# A nanobody against a Bacillales DUF3892 protein

The starting design was a 123-residue nanobody that lay against its target, a DUF3892 domain-containing protein from Bacillales, using all three CDR loops and part of its framework. None of these binders was made or assayed; their structures and binding effects are predictions.

Target sequence: MMNNERERFIAAQRNGDGDLTKFQTSSGRVLDYQQALQEVQSGSIAGVNVFKGKDDEMYIRGDADGDPTNNLDQLPQF

Starting nanobody: EVKLVESGGGLVQPGGSLRLSCAASGGTSSYILAGWYRQTPGKQRDLVADILETGSTNYGDSVKGRFTISRDNTKNTVYLQMNSLKPEDTAVYYCARGVAARSGRYKPLRSYWGQGTQVTVSS

In silico complex, binder last:
Amino acid sequence: MMNNERERFIAAQRNGDGDLTKFQTSSGRVLDYQQALQEVQSGSIAGVNVFKGKDDEMYIRGDADGDPTNNLDQLPQF
Amino acid sequence: EVKLVESGGGLVQPGGSLRLSCAASGGTSSYILAGWYRQTPGKQRDLVADILETGSTNYGDSVKGRFTISRDNTKNTVYLQMNSLKPEDTAVYYCARGVAARSGRYKPLRSYWGQGTQVTVSS
Repeated sequence: MMNNERERFIAAQRNGDGDLTKFQTSSGRVLDYQQALQEVQSGSIAGVNVFKGKDDEMYIRGDADGDPTNNLDQLPQF
Repeated sequence: EVKLVESGGGLVQPGGSLRLSCAASGGTSSYILAGWYRQTPGKQRDLVADILETGSTNYGDSVKGRFTISRDNTKNTVYLQMNSLKPEDTAVYYCARGVAARSGRYKPLRSYWGQGTQVTVSS
């Protein structure tokens, strides 16, 4: 039986400089930043999207839709 | 380190307008993303609008057509023009900038936040 709802990020880890390094998903998986980027690009994570900066790097941002996960800085730490 | 200061909040009647400003200092104008968020008591900050360094803009559905995010890079300032204000727009508004992390193999955004400015829409 498949659940059509996508996972969400529910928590994050940061390094000593405050940079996001890992995400915990709603199913309990722990993804490093590269894995998180790939999962968001594939559409597996609700409430977030990937964009390319002028520096040609890819970044994750929250969707502008009123979703509680649309500000990654407010995710609880784990 | 980037320091952000919001201004332009206040009390306004429904249907009115306000223009918020977010001036940055203490660093370069270099950023990947700048945005405005709002927060009501007991809730998390909600993304209202953002603007990429490329100039591309993005809006929440509840403000689309009423709010306009813009920038003046010569003043290192990002603006939020808020028109047709509703009581539901009442919140503390925060500006934020995402700057590419200086270290590590991956370049996540490091966020800098302003102190917040209160917007109250009430008769």

Numbering is sequential along each chain, not by an antibody scheme. The binder's Ile32, Leu33 and Leu52 gathered around target Phe51, while its Ile32, Ala100, Lys107 and Leu109 met target Tyr59. Beside these two aromatic strand residues, salt bridges joined binder Asp50 to target Arg61 and binder Arg110 to target Asp19. The binder's Ser111 and Trp113 reached Asp73 in a target helix.

## CDR2 and CDR3 around the aromatic patch

Trial 1 put glutamate in place of Ala100, asparagine in place of Ala101 and lysine in place of Arg110, and was expected to reduce affinity sharply. No reliable pose emerged. A new charge beside target Tyr59, or a disturbed bridge to target Asp19, may have been responsible.

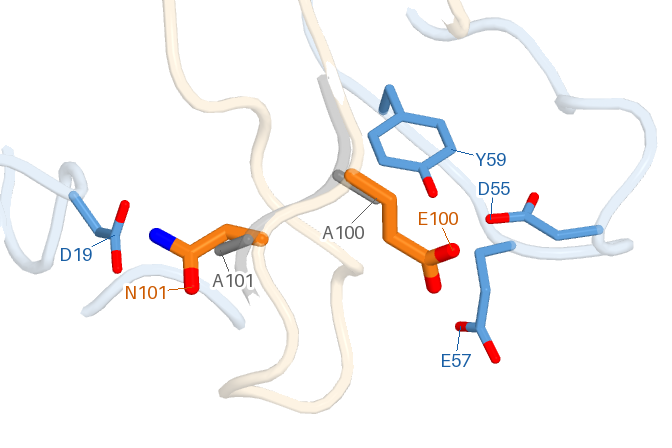
Asparagine in place of Ala101 and glutamate in place of Ala100, overlaid on the earlier pose, with old side chains gray, new ones orange and target residues, including Asp19 and Tyr59, blue. Each close-up shows one of several predicted models, with close polar atoms joined by dashes; a bond that most other predictions lack is treated as absent in the text.

With phenylalanine in place of Leu52, arginine in place of Glu53 and alanine in place of Lys107, trial 2 was expected to reduce affinity greatly. Its placement was uncertain. Arginine might repel target Lys54, and alanine would probably lose lysine's reach to target Glu57 and Tyr59.

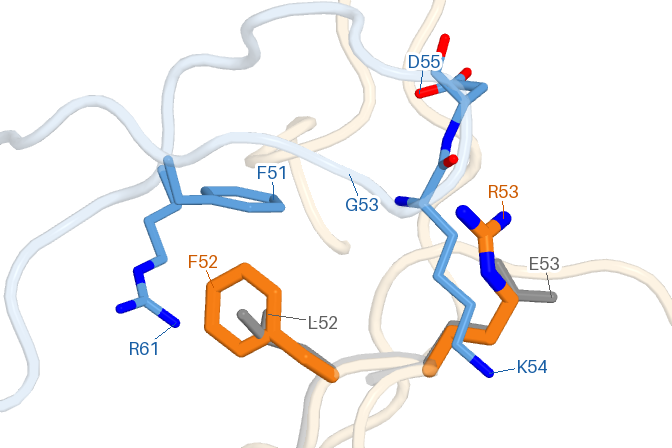
Arginine in place of Glu53 and phenylalanine in place of Leu52, overlaid on the earlier pose near target Phe51 and Lys54.

Trial 3 combined glutamate in place of Asp50, leucine in place of Glu53 and threonine in place of Ser103, and predicted affinity fell steeply. The pose was unresolved, but both acids facing target Arg61 and Lys54 had changed, possibly spoiling the charge pairing.

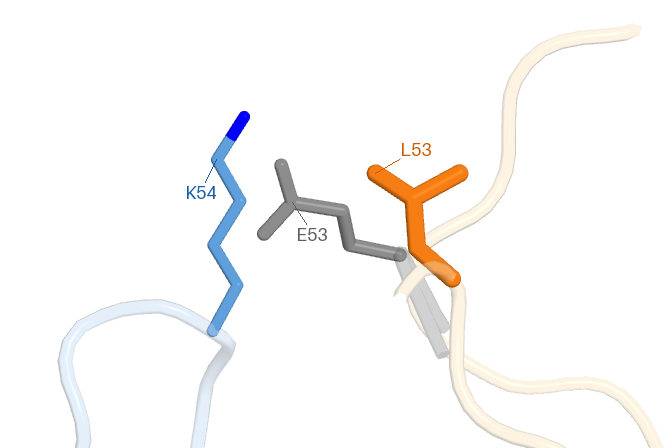
Leucine in place of Glu53, beside target Lys54.

Glycine in place of Ser103, in trial 4, was expected to leave affinity about the same. Serine had only grazed target Asp17; glycine made no lasting contact, while binder Arg110 gained a salt bridge to that aspartate. The serine side chain seemed dispensable, but the mutation was not kept.

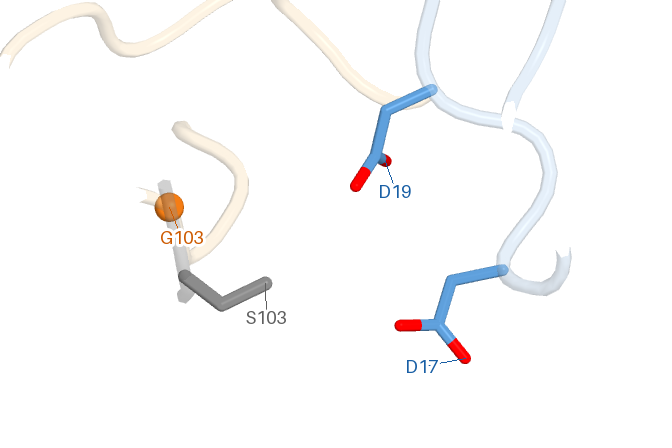
Glycine in place of Ser103, near target Asp17 and Asp19.

Trial 5 tested glutamate in place of Asp50 alone and was expected to reduce affinity. Aspartate had bridged to target Arg61, whereas this variant could not be placed reliably. Glutamate keeps the charge but adds a methylene group, suggesting that length mattered here.

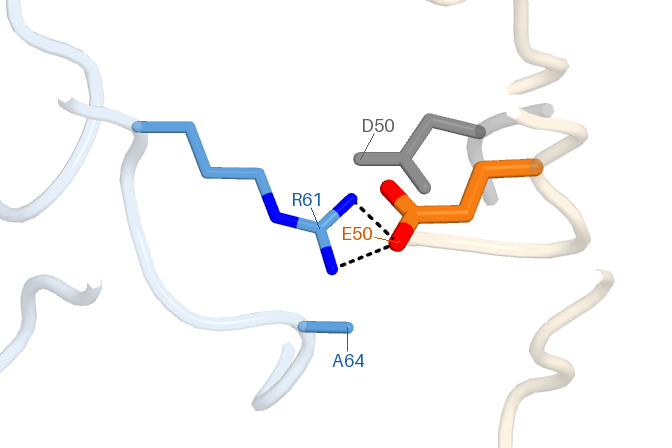
Glutamate in place of Asp50, near target Arg61 and Ala64.

In trial 6, leucine in place of Arg110 lowered predicted affinity. No dependable pose was found, but leucine cannot form a salt bridge, so losing the link to target Asp19 was a likely cause.

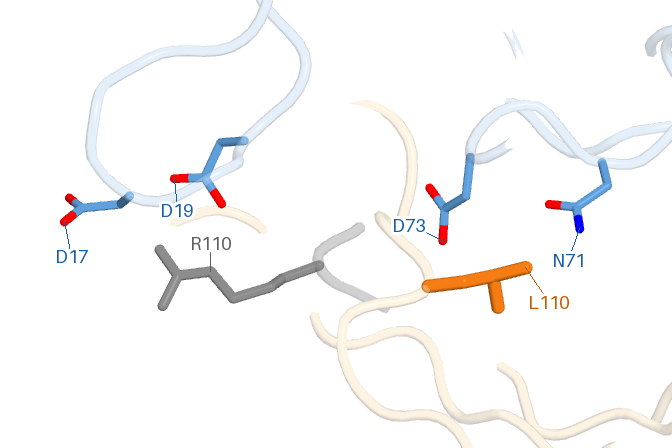
Leucine in place of Arg110, overlaid on the earlier pose near target Asp17, Asp19 and Asp73.

Trial 7 introduced glutamate in place of Ser103, tryptophan in place of Leu109 and histidine in place of Arg110, a set expected to reduce affinity. The geometry remained unclear. Adding an acid and a mostly neutral histidine may have suited target Asp17 and Asp19 poorly, and tryptophan could have crowded target Tyr59.

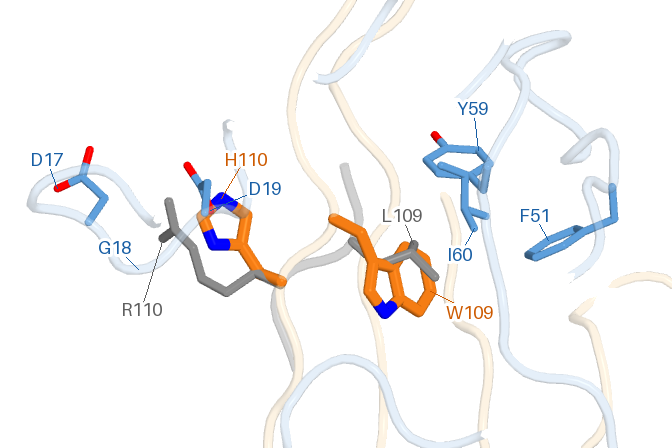
Tryptophan in place of Leu109 and histidine in place of Arg110, overlaid on the earlier pose near target Asp19, Phe51 and Tyr59.

Valine in place of Leu52, lysine in place of Glu53 and aspartate in place of Asn58 were expected to reduce affinity markedly in trial 8. Without a trustworthy pose, less coverage of target Phe51 and repulsion from target Lys54 were only possible explanations.

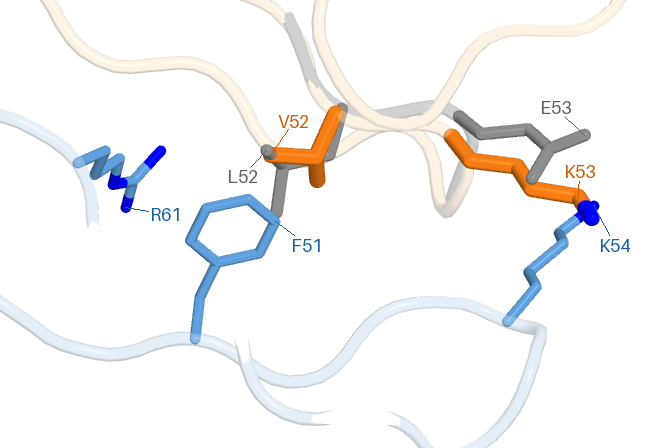
Valine in place of Leu52 and lysine in place of Glu53, overlaid on the earlier pose near target Phe51 and Lys54.

## The surface around target Arg61 and Ala64

Trial 9 put tyrosine in place of Asn58 and was expected to enhance affinity, replacing the start as the running best. Asparagine had merely brushed target Arg61 and Ala64. Tyrosine rested against both and hydrogen-bonded to the Ala64 backbone. Its longer reach apparently outweighed the loss of packing between binder Arg45 and target Gln74, and between binder Tyr106 and target Tyr33.

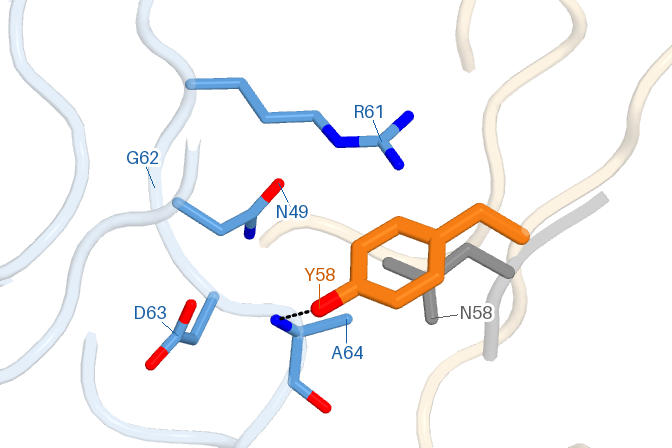
Tyrosine in place of Asn58, near target Arg61 and Ala64.

On that background, trial 10 placed asparagine in place of Asp50 and aspartate in place of both Tyr58 and Ser111; predicted affinity dropped far. No clear pose resulted. The mutations removed the charge paired with target Arg61 and the ring beside it, and a hydrogen bond to target Asp73 may have given way to repulsion.

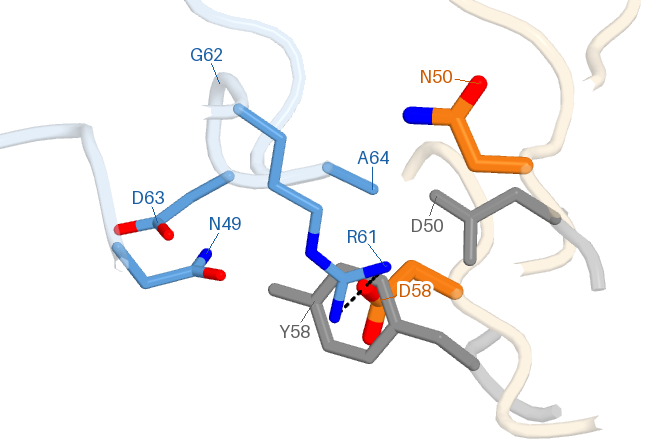
Aspartate in place of Tyr58 and asparagine in place of Asp50, near target Arg61 and Ala64.

## The target's acidic loop and neighbouring aromatics

Trial 11 used aspartate in place of Glu53, tyrosine in place of Ala101 and lysine in place of Arg110, and was expected to reduce affinity. In the running best, Arg110 bridged to both target Asp17 and Asp19. Lysine may span two acids less well than arginine's broad guanidinium group, though the pose was uncertain and this mutation was never isolated.

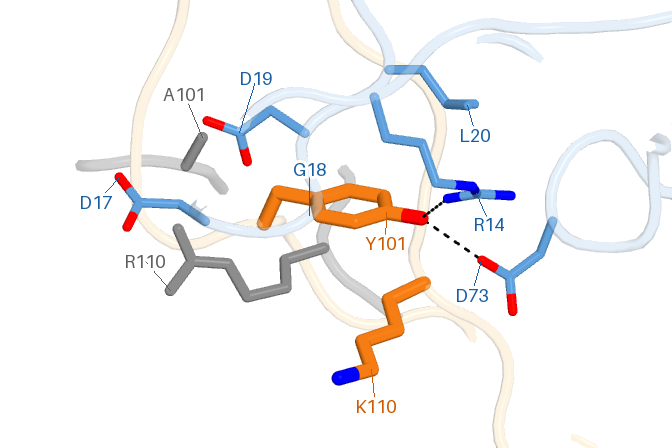
Lysine in place of Arg110 and tyrosine in place of Ala101, near target Asp17 and Asp19.

For trial 12, phenylalanine in place of Lys107, leucine in place of Pro108 and tyrosine in place of Arg110 brought a large predicted loss of affinity. The complex was poorly defined. Two positive charges had gone from beside an acidic surface, along with the proline against target Leu20 and Tyr33, and either loss could have mattered.

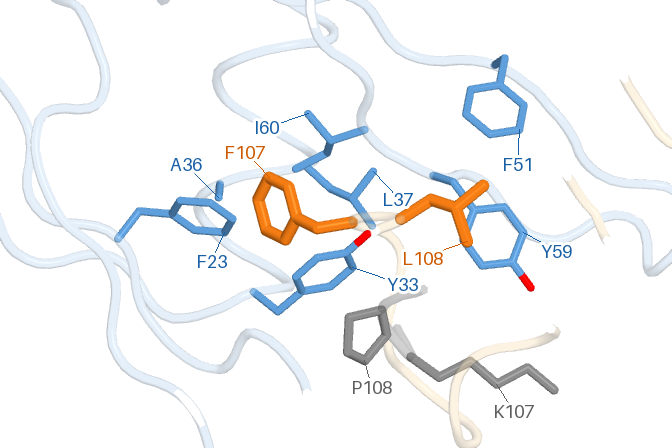
Phenylalanine in place of Lys107 and leucine in place of Pro108, overlaid on the earlier pose near target Tyr33 and Tyr59.

Trial 13, with aspartate in place of Leu33, serine in place of Tyr106 and tryptophan in place of Pro108, was expected to reduce affinity severely. The old residues had touched target Phe51, Gln34 and the Leu20–Tyr33 pair, respectively. New contacts could not be assigned, but burying an acid against phenylalanine would plausibly be costly.

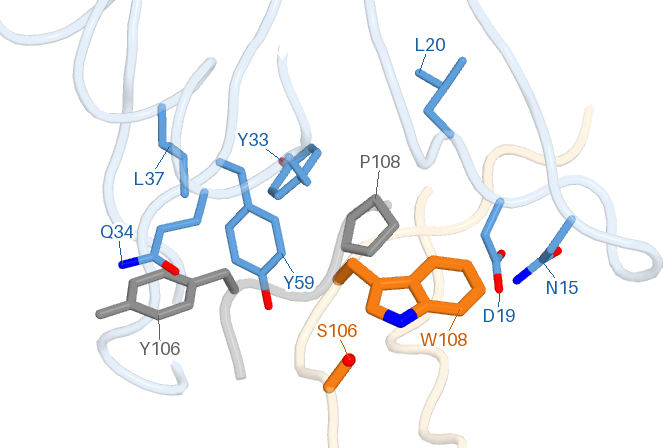
Tryptophan in place of Pro108 and serine in place of Tyr106, overlaid on the earlier pose near target Leu20, Tyr33 and Gln34.

Valine in place of both Leu33 and Leu109, with aspartate in place of Leu52, left trial 14 with much lower expected affinity. All three leucines had contacted target Phe51. Shortening two and charging the third probably broke up this hydrophobic cluster, although no firm pose was available to confirm it.

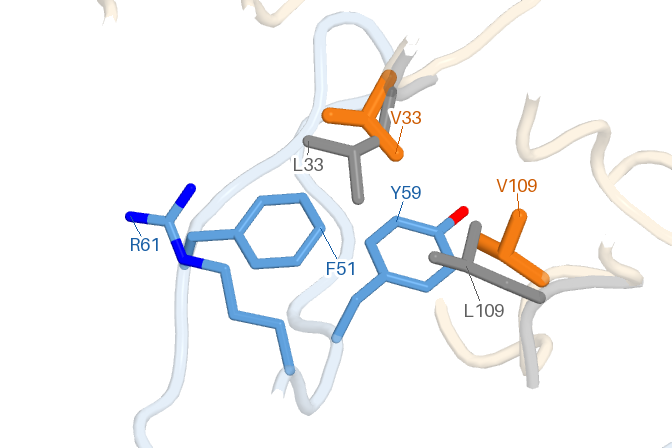
Valine in place of Leu109 and Leu33, overlaid on the earlier pose near target Phe51 and Tyr59.

## The polar rim of the interface

Trial 15 put aspartate in place of Glu53, threonine in place of Tyr58 and leucine in place of Ala101, and was expected to enhance affinity. It became the running best. Binder Asp53 lay against target Gly53 and Lys54 and hydrogen-bonded to the latter's backbone. Threonine traded tyrosine's contacts for a hydrogen bond to target Arg61, while leucine found no consistent partner. The new hydrogen bonds may have helped, but no mutation could be credited alone, and the same aspartate had appeared in trial 11.

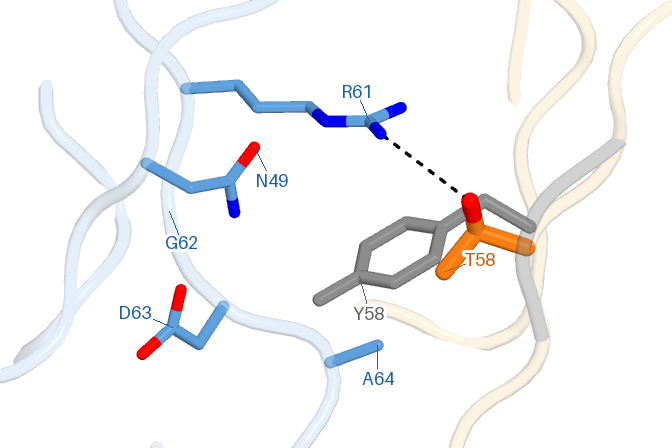
Threonine in place of Tyr58, near target Arg61 and Ala64.

Asparagine in place of Thr58, in trial 16, was expected to reduce affinity. It still touched target Arg61 but lacked threonine's hydrogen bond, which probably explained the difference.

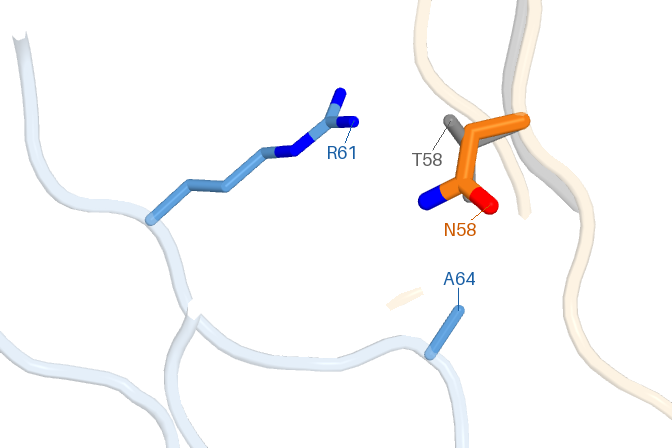
Asparagine in place of Thr58, near target Arg61 and Ala64.

Trial 17 combined asparagine in place of Thr58, lysine in place of Gly98 and threonine in place of Pro108; this set was expected to enhance affinity and was kept. Where glycine had made no stable contact, lysine formed a salt bridge with target Asp73. Threonine exchanged proline's contact with target Tyr33 for one with Asp19 and a hydrogen bond to the target's Leu20 backbone. Binder Arg102 also gained contacts with target Glu57 and Tyr59, and binder Ile32 with target Gly53. Since asparagine alone had been unfavourable, one or both CDR3 mutations presumably supplied the gain.

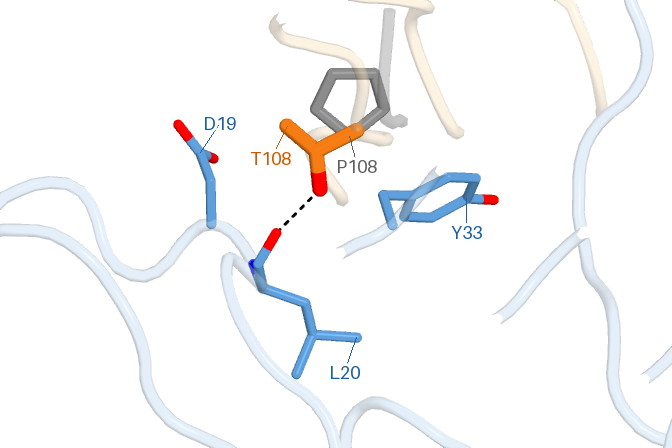
Threonine in place of Pro108, near target Asp19, Leu20 and Tyr33.

## The interface as a whole

Trial 17 gave the best design overall, with a confidently modelled interface and far higher predicted affinity than the start. It differed from the start by Asp53, Lys98, Leu101 and Thr108.

Final nanobody: EVKLVESGGGLVQPGGSLRLSCAASGGTSSYILAGWYRQTPGKQRDLVADILDTGSTNYGDSVKGRFTISRDNTKNTVYLQMNSLKPEDTAVYYCARKVALRSGRYKTLRSYWGQGTQVTVSS

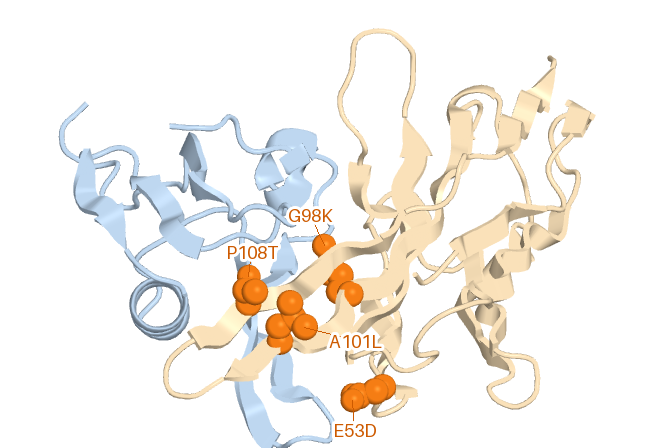
The whole final complex, with the target pale blue, the binder pale orange and side chains that differ from the start as orange spheres.

The predictions favored a hydrophobic centre, with binder Ile32, Leu33, Leu52, Ala100 and Leu109 covering target Phe51 and Tyr59. Around it they favored complementary charges, most clearly a short acid at binder position 50 for target Arg61 and arginine at 110 for target Asp17 and Asp19. At binder position 58, tyrosine and threonine each made a hydrogen bond and each outranked asparagine. Binder Asp53, Lys98 and Thr108 were supported only in combinations, reaching the target's backbone or its Asp73, which binder Ser111 and Trp113 also held.

The predictions disfavored lengthening binder Asp50 or exchanging Arg110 for leucine. Less certainly, because the mutations came in groups, they argued against acids in the hydrophobic centre, positive charges facing target Lys54 and an acid facing target Asp73.